The target is a ParB/Sulfiredoxin domain-containing protein from Bacillota.

Target sequence: MRVQQVDIEEIIFIKKDYRKSMYESIKRIGLSFPIKVVIEDGKYYCQDGHKRLSAIMDMKEEEIYFKRRKINIIVMNNGNSRSNDCWRSKNMH

Starting antibody Fv, each chain numbered sequentially: VH: EVQLVQSGAEVKKPGSSVKVSCKASGYTFTDYYISWVRQAPGQGLEWMGVIAPKFGVTNYAQKFQGRVTITADESTSTAYMELSSLRSEDTAVYYCARSPPSDANILEYWGQGTLVTVSS VL: NFMLTQPHSVSESPGKTVTISCTRSSGSIGDDYVQWYQQRPGSAPTTVIYEDSNRFSGVPDRFSGSIDSSSNSASLTISGLKTEDEADYYCQSEDNITDDIVFGGGTKLTVL

A model of the two together, with the target as the first chain:
């Protein structure tokens, strides 16, 4: 899997609360590992890293946000072959 | 009042699939998360996954990745959990639970549960 | 994922105090919030404590939650025990790597 960089506003994720120590660590040194996503309908859906993204999104009022909003991602396989694929399905029954 | 009303009990054969519904009322459906949790007879609670109904984004428990699909229908305020390739070990009561927009890890209100029995 | 270990059962007399432990097997208990749920026989779970120590709506103040970093555990304390408190109790946290919700194995509280 190749690492790519996208803006956090392009990633759809689930909001999770976090302790202040995680927030301060990400603010100081950034993410240590890429966020895992899948692509559906041309959008990035978070698979792992929801809490870390929640912390970064809450940095919107900080000047550091302009640096932290650039997210390294790894695009995961969702059971279909997909490099430039138009496959779109919510029902995988 | 907040209510989560689930579909009725089901009896399934091994290898088949089951789809359980969870109809929400008493709040704005798309503002809250829905998790699915199961409980085998005489056993503890086991989280299966969560959906944000507004966006359709999901987070599945590692154990169920590839077998579970959680969906939501905004027009009916209903969440669904489908479990495929059923085995006898999948016999359990399946619950839906609502989480607040601030933290999907908090399971605030629970449905009544749906017994799914997998037998030959 | 890490495990959350609870005693299988505890018992205590009405009016007394009981503490149910929840010990985390790897990583720090202080890394992630802990929730507590009550499940009466034949019923769905209900929420007792969220984010370590906050009582959910309608929960009596004789229920309290706490974290002990030195034993790497969370605790649910029930004072002034009533027979209606007889239930199964589950702790719950989250794995920061997988984002999985993790439940403890559950504790049967008997009030005798």
């Amino acid at each position: 899997m190749r690492v790519q960089q996208v803006d956090i506003e392009e990633i759809i994720f689930i909001k999770k609360d976090y302790r202040k120590s995680m927030y301060e660590s990400i603010k100081r040194i950034g993410l240590s590992f890429p966020i895992k996503v899948v692509i559906e309908d041309g959008k990035y859906y978070c698979q792992d890293g929801h809490k870390r993204l929640s912390a970064i999104m809450d940095m919107k009022e900080e000047e550091i946000y302009f640096k932290r909003r650039k997210i390294n991602i790894i695009v995961m396989n969702n059971g279909n072959s997909r490099s430039n694929d138009c496959w779109r399905s919510k029902n995988m029954h | 009042e907040v209510q989560l009303v689930q579909s009725g009990a089901e009896v399934k054969k091994p290898g088949s699939s089951v789809k359980v519904s969870c109809k929400a009322s008493g709040y704005t459906f798309t503002d809250y998360y829905i998790s699915w949790v199961r409980q085998a007879p005489g056993q503890g609670l086991e989280w299966m996954g969560v959906i944000a109904p507004k966006f359709g984004v999901t987070n599945y428990a590692q154990k169920f990745q590839g077998r579970v699909t959680i969906t939501a229908d905004e027009s009916t305020s209903t969440a669904y959990m489908e479990l495929s390739s059923l085995r006898s070990e999948d016999t359990a009561v399946y619950y839906c639970a609502r989480s607040p927009p601030s933290d999907a890890n908090i399971l605030e209100y629970w449905g009544q549960g749906t017994l799914v029995t997998v037998s030959s | 994922n890490f495990m959350l270990t609870q005693p299988h059962s505890v018992s205590e007399s009405p009016g007394k105090t009981v503490t149910i432990s929840c010990t985390r097997s790897s990583g720090s208990i202080g890394d992630d919030y802990v929730q507590w749920y009550q499940q009466r026989p034949g019923s769905a779970p209900t929420t007792v404590i969220y984010e370590d120590s906050n009582r959910f709506s309608g929960v009596p103040d004789r229920f309290s939650g706490s974290i002990d970093s030195s034993s790497n555990s969370a605790s649910l304390t029930i004072s002034g025990l009533k027979t209606e408190d007889e239930a199964d109790y589950y702790c719950q946290s989250e794995d920061n790597i997988t984002d999985d919700i993790v439940f403890g194995g559950g504790t049967k509280l008997t009030v005798l």

The structures and binding effects below may be plausible, but all are computed rather than measured.

## Candidate 1: L:T98

The first mutation is T to I at position L:98, in CDR-L3 (L: and H: mark the light and heavy chains; target residues have no prefix). The starting design, our first incumbent, cannot be placed reliably on the target, so its contacts are unknown. By the model's reckoning, the variant is a weaker binder, with no dependable structure to say why.

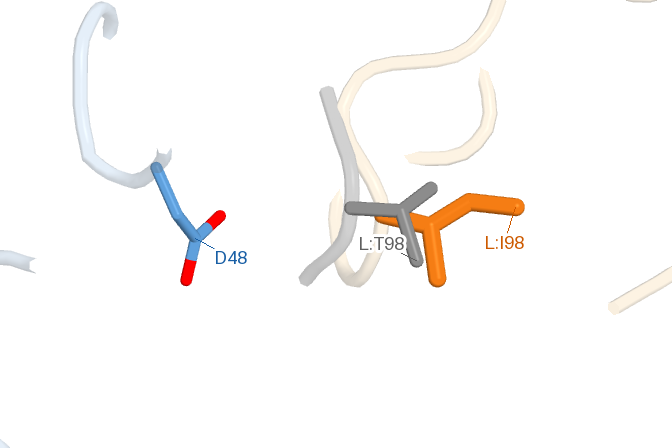
T to I at L:98, with the old side chain in gray, the new one in orange and target D48 in blue. Each close-up shows one of several predicted models, with close polar atoms joined by dashes; the text goes by what most predictions agree on, which may be fewer bonds.

## Candidate 2: L:D32

D to N at position L:32 removes a negative charge from CDR-L1. The predicted outcome is a complex of about the same stability. Its geometry remains uncertain, and the incumbent stays.

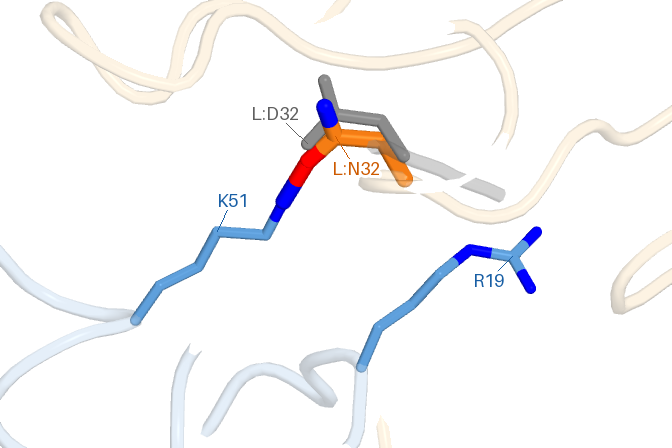
D to N at L:32, with target R19 and K51.

## Candidate 3: L:E51 and L:T98

E to Y at position L:51, in CDR-L2, comes with T to H at position L:98. Compared with the incumbent, this binder shows a predicted loss of affinity. No trustworthy pose emerges, and neither mutation can be blamed alone.

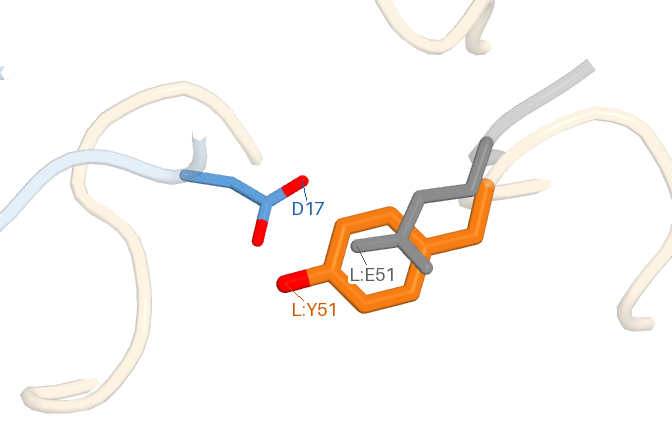
E to Y at L:51, with target D17.

## Candidate 4: H:S102 and L:D99

This candidate tries S to W at position H:102, in CDR-H3, and D to N at position L:99, in CDR-L3. Binding drops, per the model. With the interface unresolved, the cause could be the added bulk, the lost charge or both.

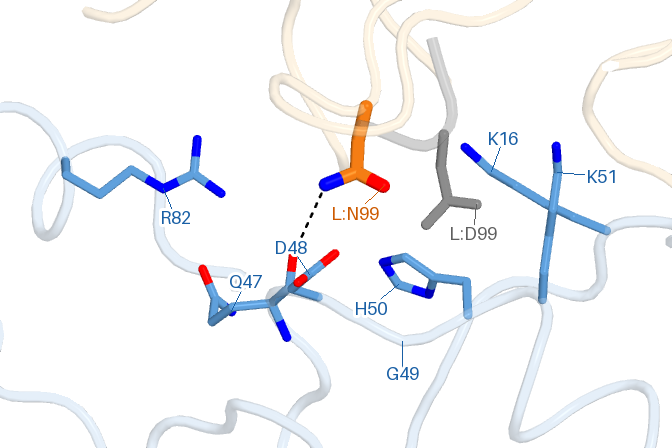
D to N at L:99, with target residues including K16, G49, H50 and K51.

## Candidate 5: H:A52

A to I at position H:52 puts a larger, branched side chain in CDR-H2. The model reckons this a weaker binder than the incumbent, but offers no reliable contacts to explain it.

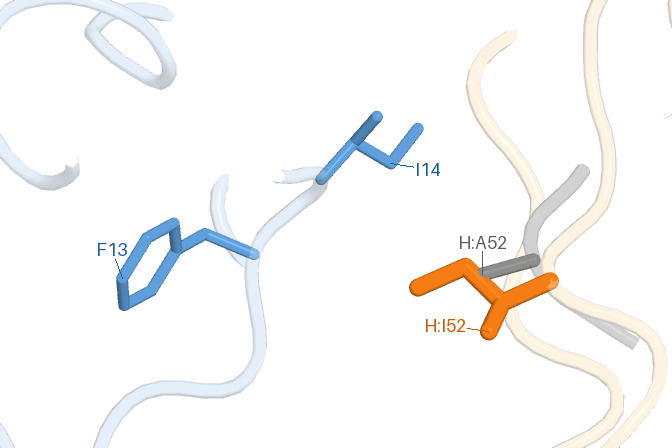
A to I at H:52, with target F13 and I14.

## Candidate 6: L:E94

E to Y at position L:94 trades an acid in CDR-L3 for an aromatic ring. The computed outcome is a less stable complex. The charge may matter, though without a settled pose that is a guess.

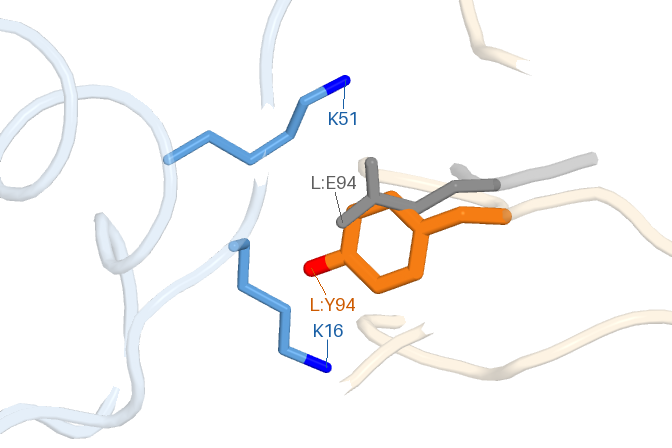
E to Y at L:94, with target K16 and K51.

## Candidate 7: H:F55

F to Y at position H:55 adds a hydroxyl to a CDR-H2 ring whose contacts are unknown. Compared with the incumbent, the variant gains predicted affinity, and it takes over. The antibody now has a credible pose, with H:Y55 resting against target I12. Tyrosine may suit a partly exposed site, covering the nonpolar isoleucine while offering water a polar tip.

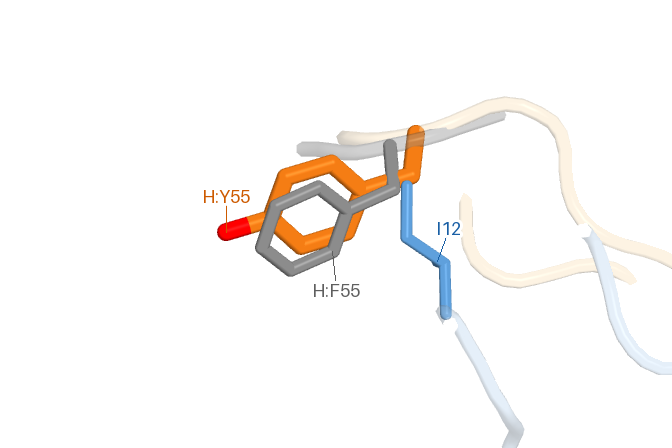
F to Y at H:55, with target I12.

## Candidate 8: L:E51

Next is E to L at position L:51, where the glutamate sits near target D17, another negative charge. Modelled binding falls, so the glutamate stays.

Leucine packs against D17, but the antibody shifts. L:E94 gains a salt bridge to K16, while H:A104 and H:N105 lose contacts with that lysine and H:V57 leaves F13. The rearrangement seems to cost more than removing the repulsion saves.

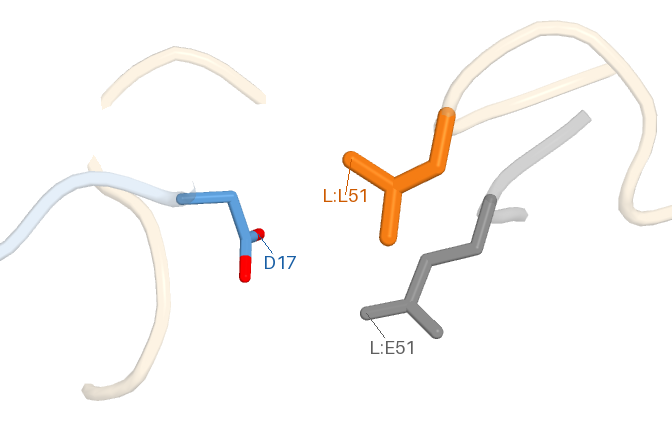
E to L at L:51, with target D17.

## Candidate 9: L:D31 and L:I97

D to N at position L:31, in CDR-L1, is paired with I to R at position L:97, in CDR-L3. The old residues only graze R19 and D48, respectively. By the model's reckoning, the pair binds more weakly than the incumbent.

The new residues are just as peripheral. L:E94 gains a salt bridge to K16, but H:A104 stops packing there, and L:D99 loses its packing on G49 and its hydrogen bond to the K51 backbone. These indirect losses may explain the result, and either mutation could cause them.

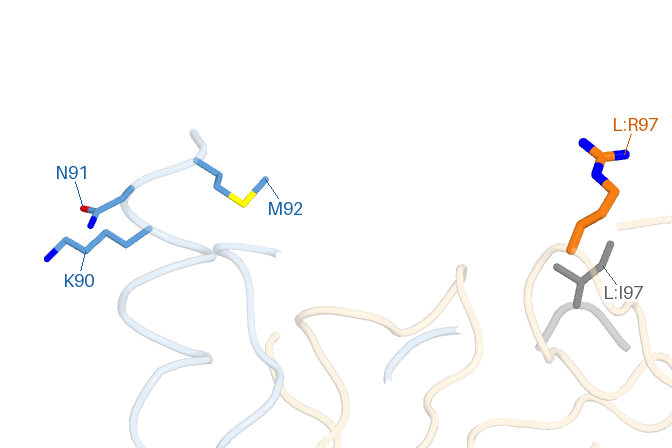
I to R at L:97, with target K90, N91 and M92.

## Candidate 10: L:N96

N to P at position L:96 replaces a CDR-L3 residue that leans on K51. The mutation is predicted to destabilize the complex. Proline finds no lasting contact, and the pose moves. Although L:E94 pairs with K16, H:N59 lets go of K16 and H50, and H:V57 leaves F13. The rigid ring may distort the loop.

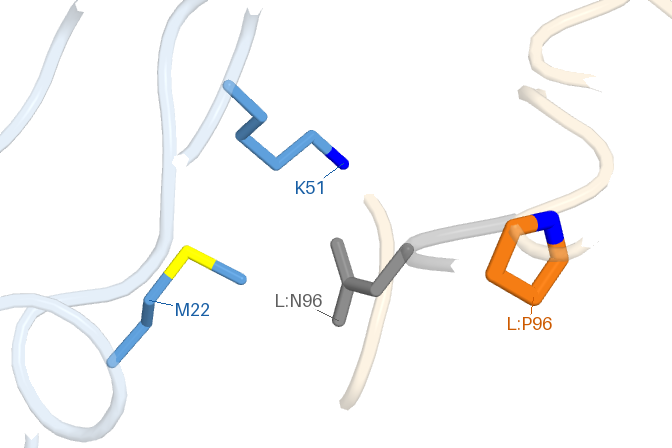
N to P at L:96, with target M22 and K51.

## Candidate 11: L:N96

N to D at position L:96 gives the same neighbour of K51 a negative charge. Against the incumbent, this binder loses predicted affinity. Aspartate forms a salt bridge with K51 and touches M22, but L:D99 loses its hydrogen bond to the K51 backbone. As with proline, disturbing other contacts may be what hurts.

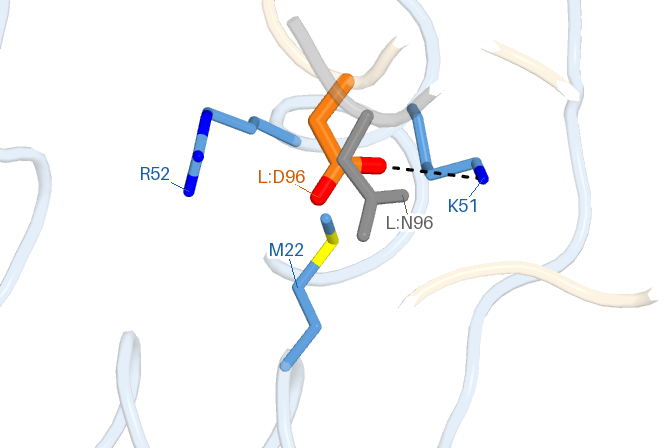
N to D at L:96, with target M22, K51 and R52.

## Candidate 12: L:E94

E to D at position L:94 shortens an acid that forms a salt bridge with K51. Binding rises, per the model, making this the incumbent. The bridge persists, so the contacts alone don't explain the gain. A shorter side chain may give up less freedom when it holds the lysine.

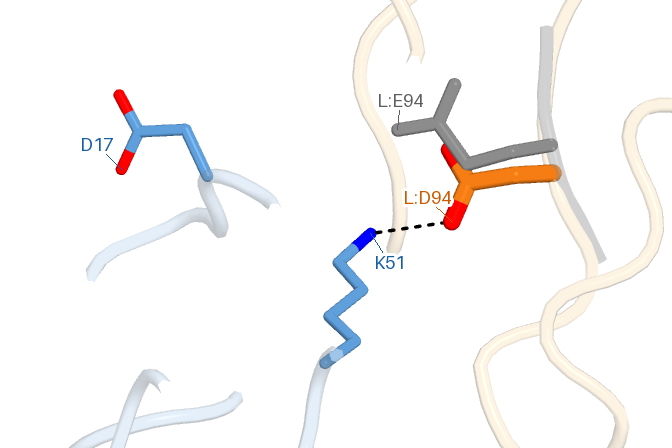
E to D at L:94, with target D17 and K51.

## Candidate 13: H:D103

The mutation is D to S at position H:103, in CDR-H3. The aspartate lies against K16 and D17 and hydrogen-bonds to the D17 backbone, close to that residue's negative charge. The model rates the variant a stronger binder, and it becomes the incumbent.

Serine keeps the packing and backbone bond and adds another hydrogen bond to D17. H:N105 moves its hydrogen bond from K16 to D17, while CDR-L3 gives up some contact with G49 and R52. Replacing a repelling charge with a hydrogen-bond donor is the likely benefit.

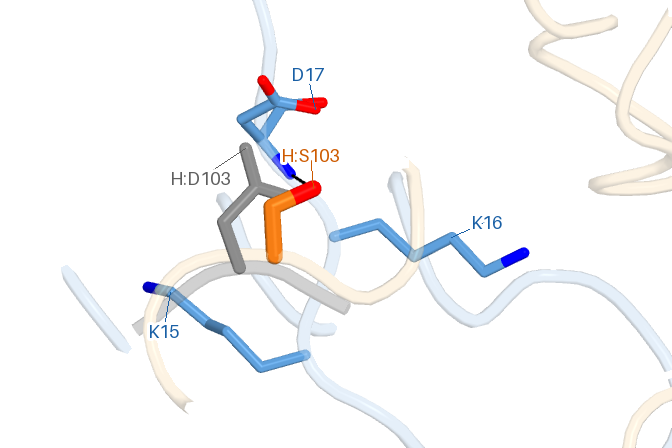
D to S at H:103, with target K15, K16 and D17.

## Candidate 14: H:V57

V to S at position H:57 changes a CDR-H2 residue nestled among I12, F13, I14 and Y45. The predicted outcome is a destabilized complex. Serine keeps only Y45, and is probably too small and polar to cover this hydrophobic patch.

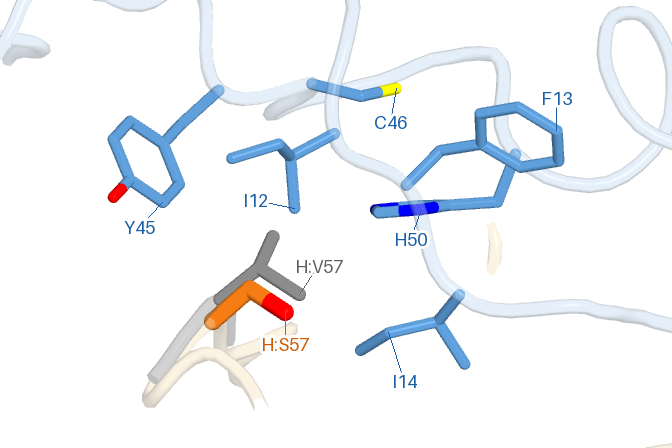
V to S at H:57, with target residues including I12, F13, I14 and Y45.

## Candidate 15: H:Y33

Y to L at position H:33 replaces a CDR-H1 tyrosine that lies against I14 and K15 and hydrogen-bonds to the K15 backbone. Compared with the incumbent, the variant shows a large loss of predicted affinity. It can no longer be placed reliably, which suggests that the ring, its hydroxyl or both anchor the interface.

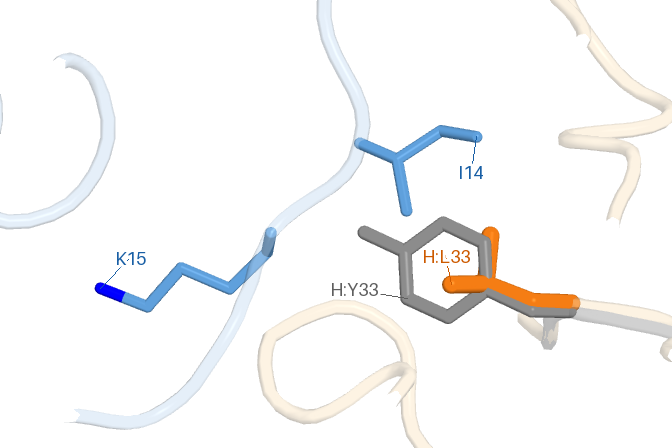
Y to L at H:33, laid onto the incumbent's pose, with target I14 and K15.

## Candidate 16: H:P101 and L:D95

This candidate tries P to K at position H:101, in CDR-H3, and D to E at position L:95, in CDR-L3. The proline only brushes K15, and the aspartate has no consistent target contact. Modelled binding rises, and both mutations join the incumbent.

Neither new residue engages the target any more closely. Instead, H:N105 gains a hydrogen bond to the D17 backbone, L:N96 trades packing on K51 for a hydrogen bond, and L:I97 meets F33. The loops may settle more favorably, but the credit cannot be divided.

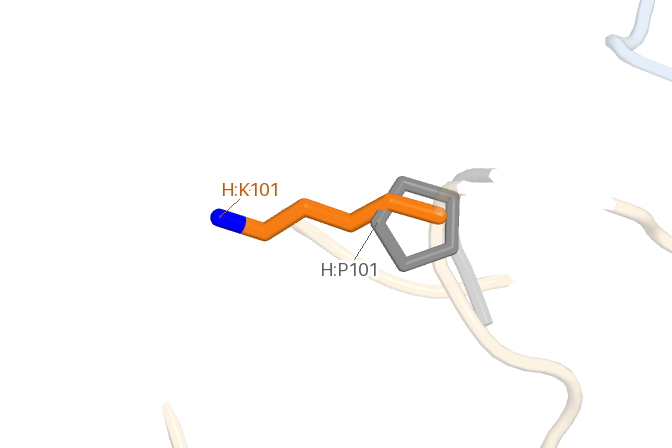
P to K at H:101, with no target residue near enough to draw.

## Candidate 17: H:V57 and L:I97

V to G at position H:57 accompanies I to S at position L:97. The valine covers I12, F13, I14 and Y45, while the isoleucine touches F33 and bonds to R52 through its own backbone. By the model's reckoning, this is a weaker binder than the incumbent.

Glycine merely skims the patch, and serine only grazes D48. The pose shifts, costing contacts with K16 and D17 and bringing L:D99 near the like-charged D48. Lost hydrophobic packing at either site could be responsible.

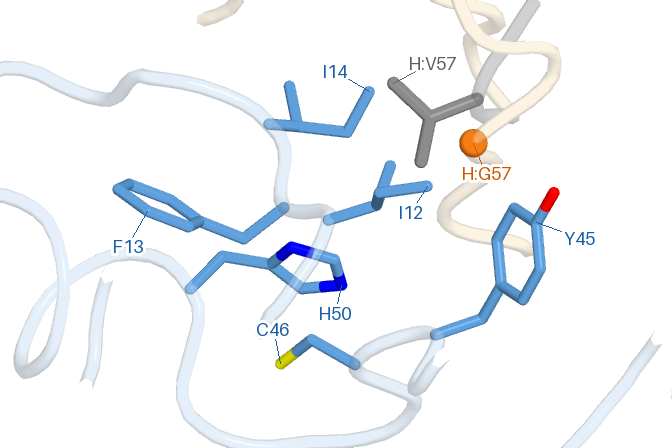
V to G at H:57, with target residues including I12, F13, I14 and Y45.

## Candidate 18: H:V57

V to M at position H:57 offers a longer nonpolar side chain to the same patch. The computed outcome is a greatly destabilized complex. Methionine reaches all of valine's partners, but the antibody moves, pulling H:N59 off K16 and H50 and ending the packing of H:A104 on K16. Taken with serine's result, this suggests the site is selective for size as well as hydrophobicity.

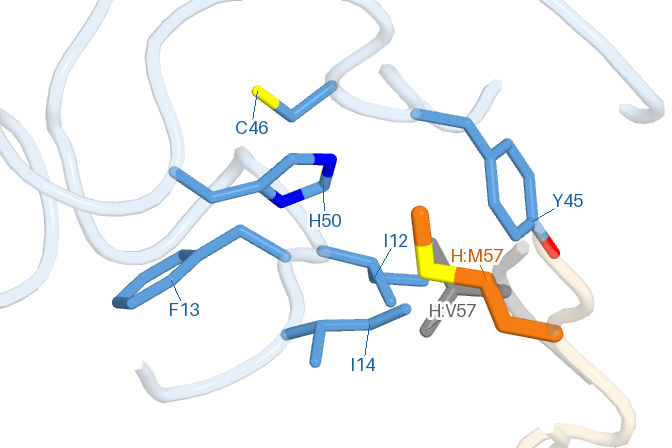
V to M at H:57, with target residues including I12, F13, I14, Y45 and H50.

## The best design

Candidate 16 ranks highest, with far better predicted binding than the start. It carries F to Y at H:55, P to K at H:101, D to S at H:103, E to D at L:94 and D to E at L:95.

Final sequence: VH: EVQLVQSGAEVKKPGSSVKVSCKASGYTFTDYYISWVRQAPGQGLEWMGVIAPKYGVTNYAQKFQGRVTITADESTSTAYMELSSLRSEDTAVYYCARSPKSSANILEYWGQGTLVTVSS VL: NFMLTQPHSVSESPGKTVTISCTRSSGSIGDDYVQWYQQRPGSAPTTVIYEDSNRFSGVPDRFSGSIDSSSNSASLTISGLKTEDEADYYCQSDENITDDIVFGGGTKLTVL

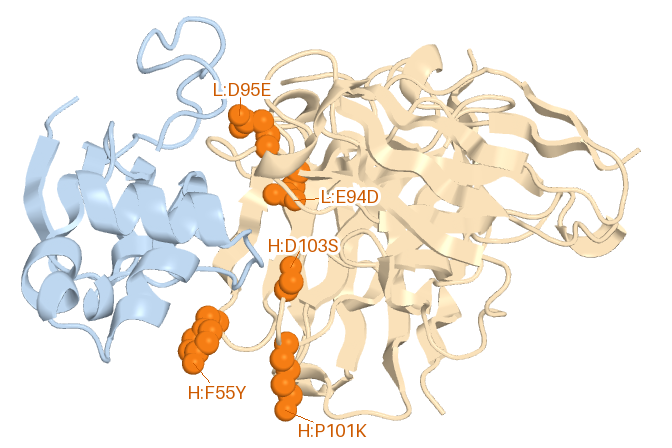
The final complex, with the target in pale blue, the binder in pale orange and the mutated side chains as orange spheres.

## What this target wants

Around target I12 to K15 and Y45, the predictions favor tyrosines at H:33 and H:55 and a compact valine at H:57. Beside K16 and D17, they favor neutral hydrogen-bonding residues, as in H:S103, H:N105 and H:N59.

The light chain meets the target's positive charges with acids: L:D52 for R19, and L:D32 and L:D94 for K51, though neutralizing L:32 makes little predicted difference in the starting design. L:Y33 packs along D17 to R19, L:I97 covers F33, and L:D99 holds the backbone from G49 to K51. H:K101 and L:E95 are supported only as a pair.

The predictions argue most strongly against leucine at H:33 and methionine at H:57, and also against shrinking H:57 or putting proline at L:96. They counsel care with obvious charge fixes, too: removing the repulsion at L:51 and adding a salt bridge at L:96 each come with lost contacts elsewhere and weaker modelled binding.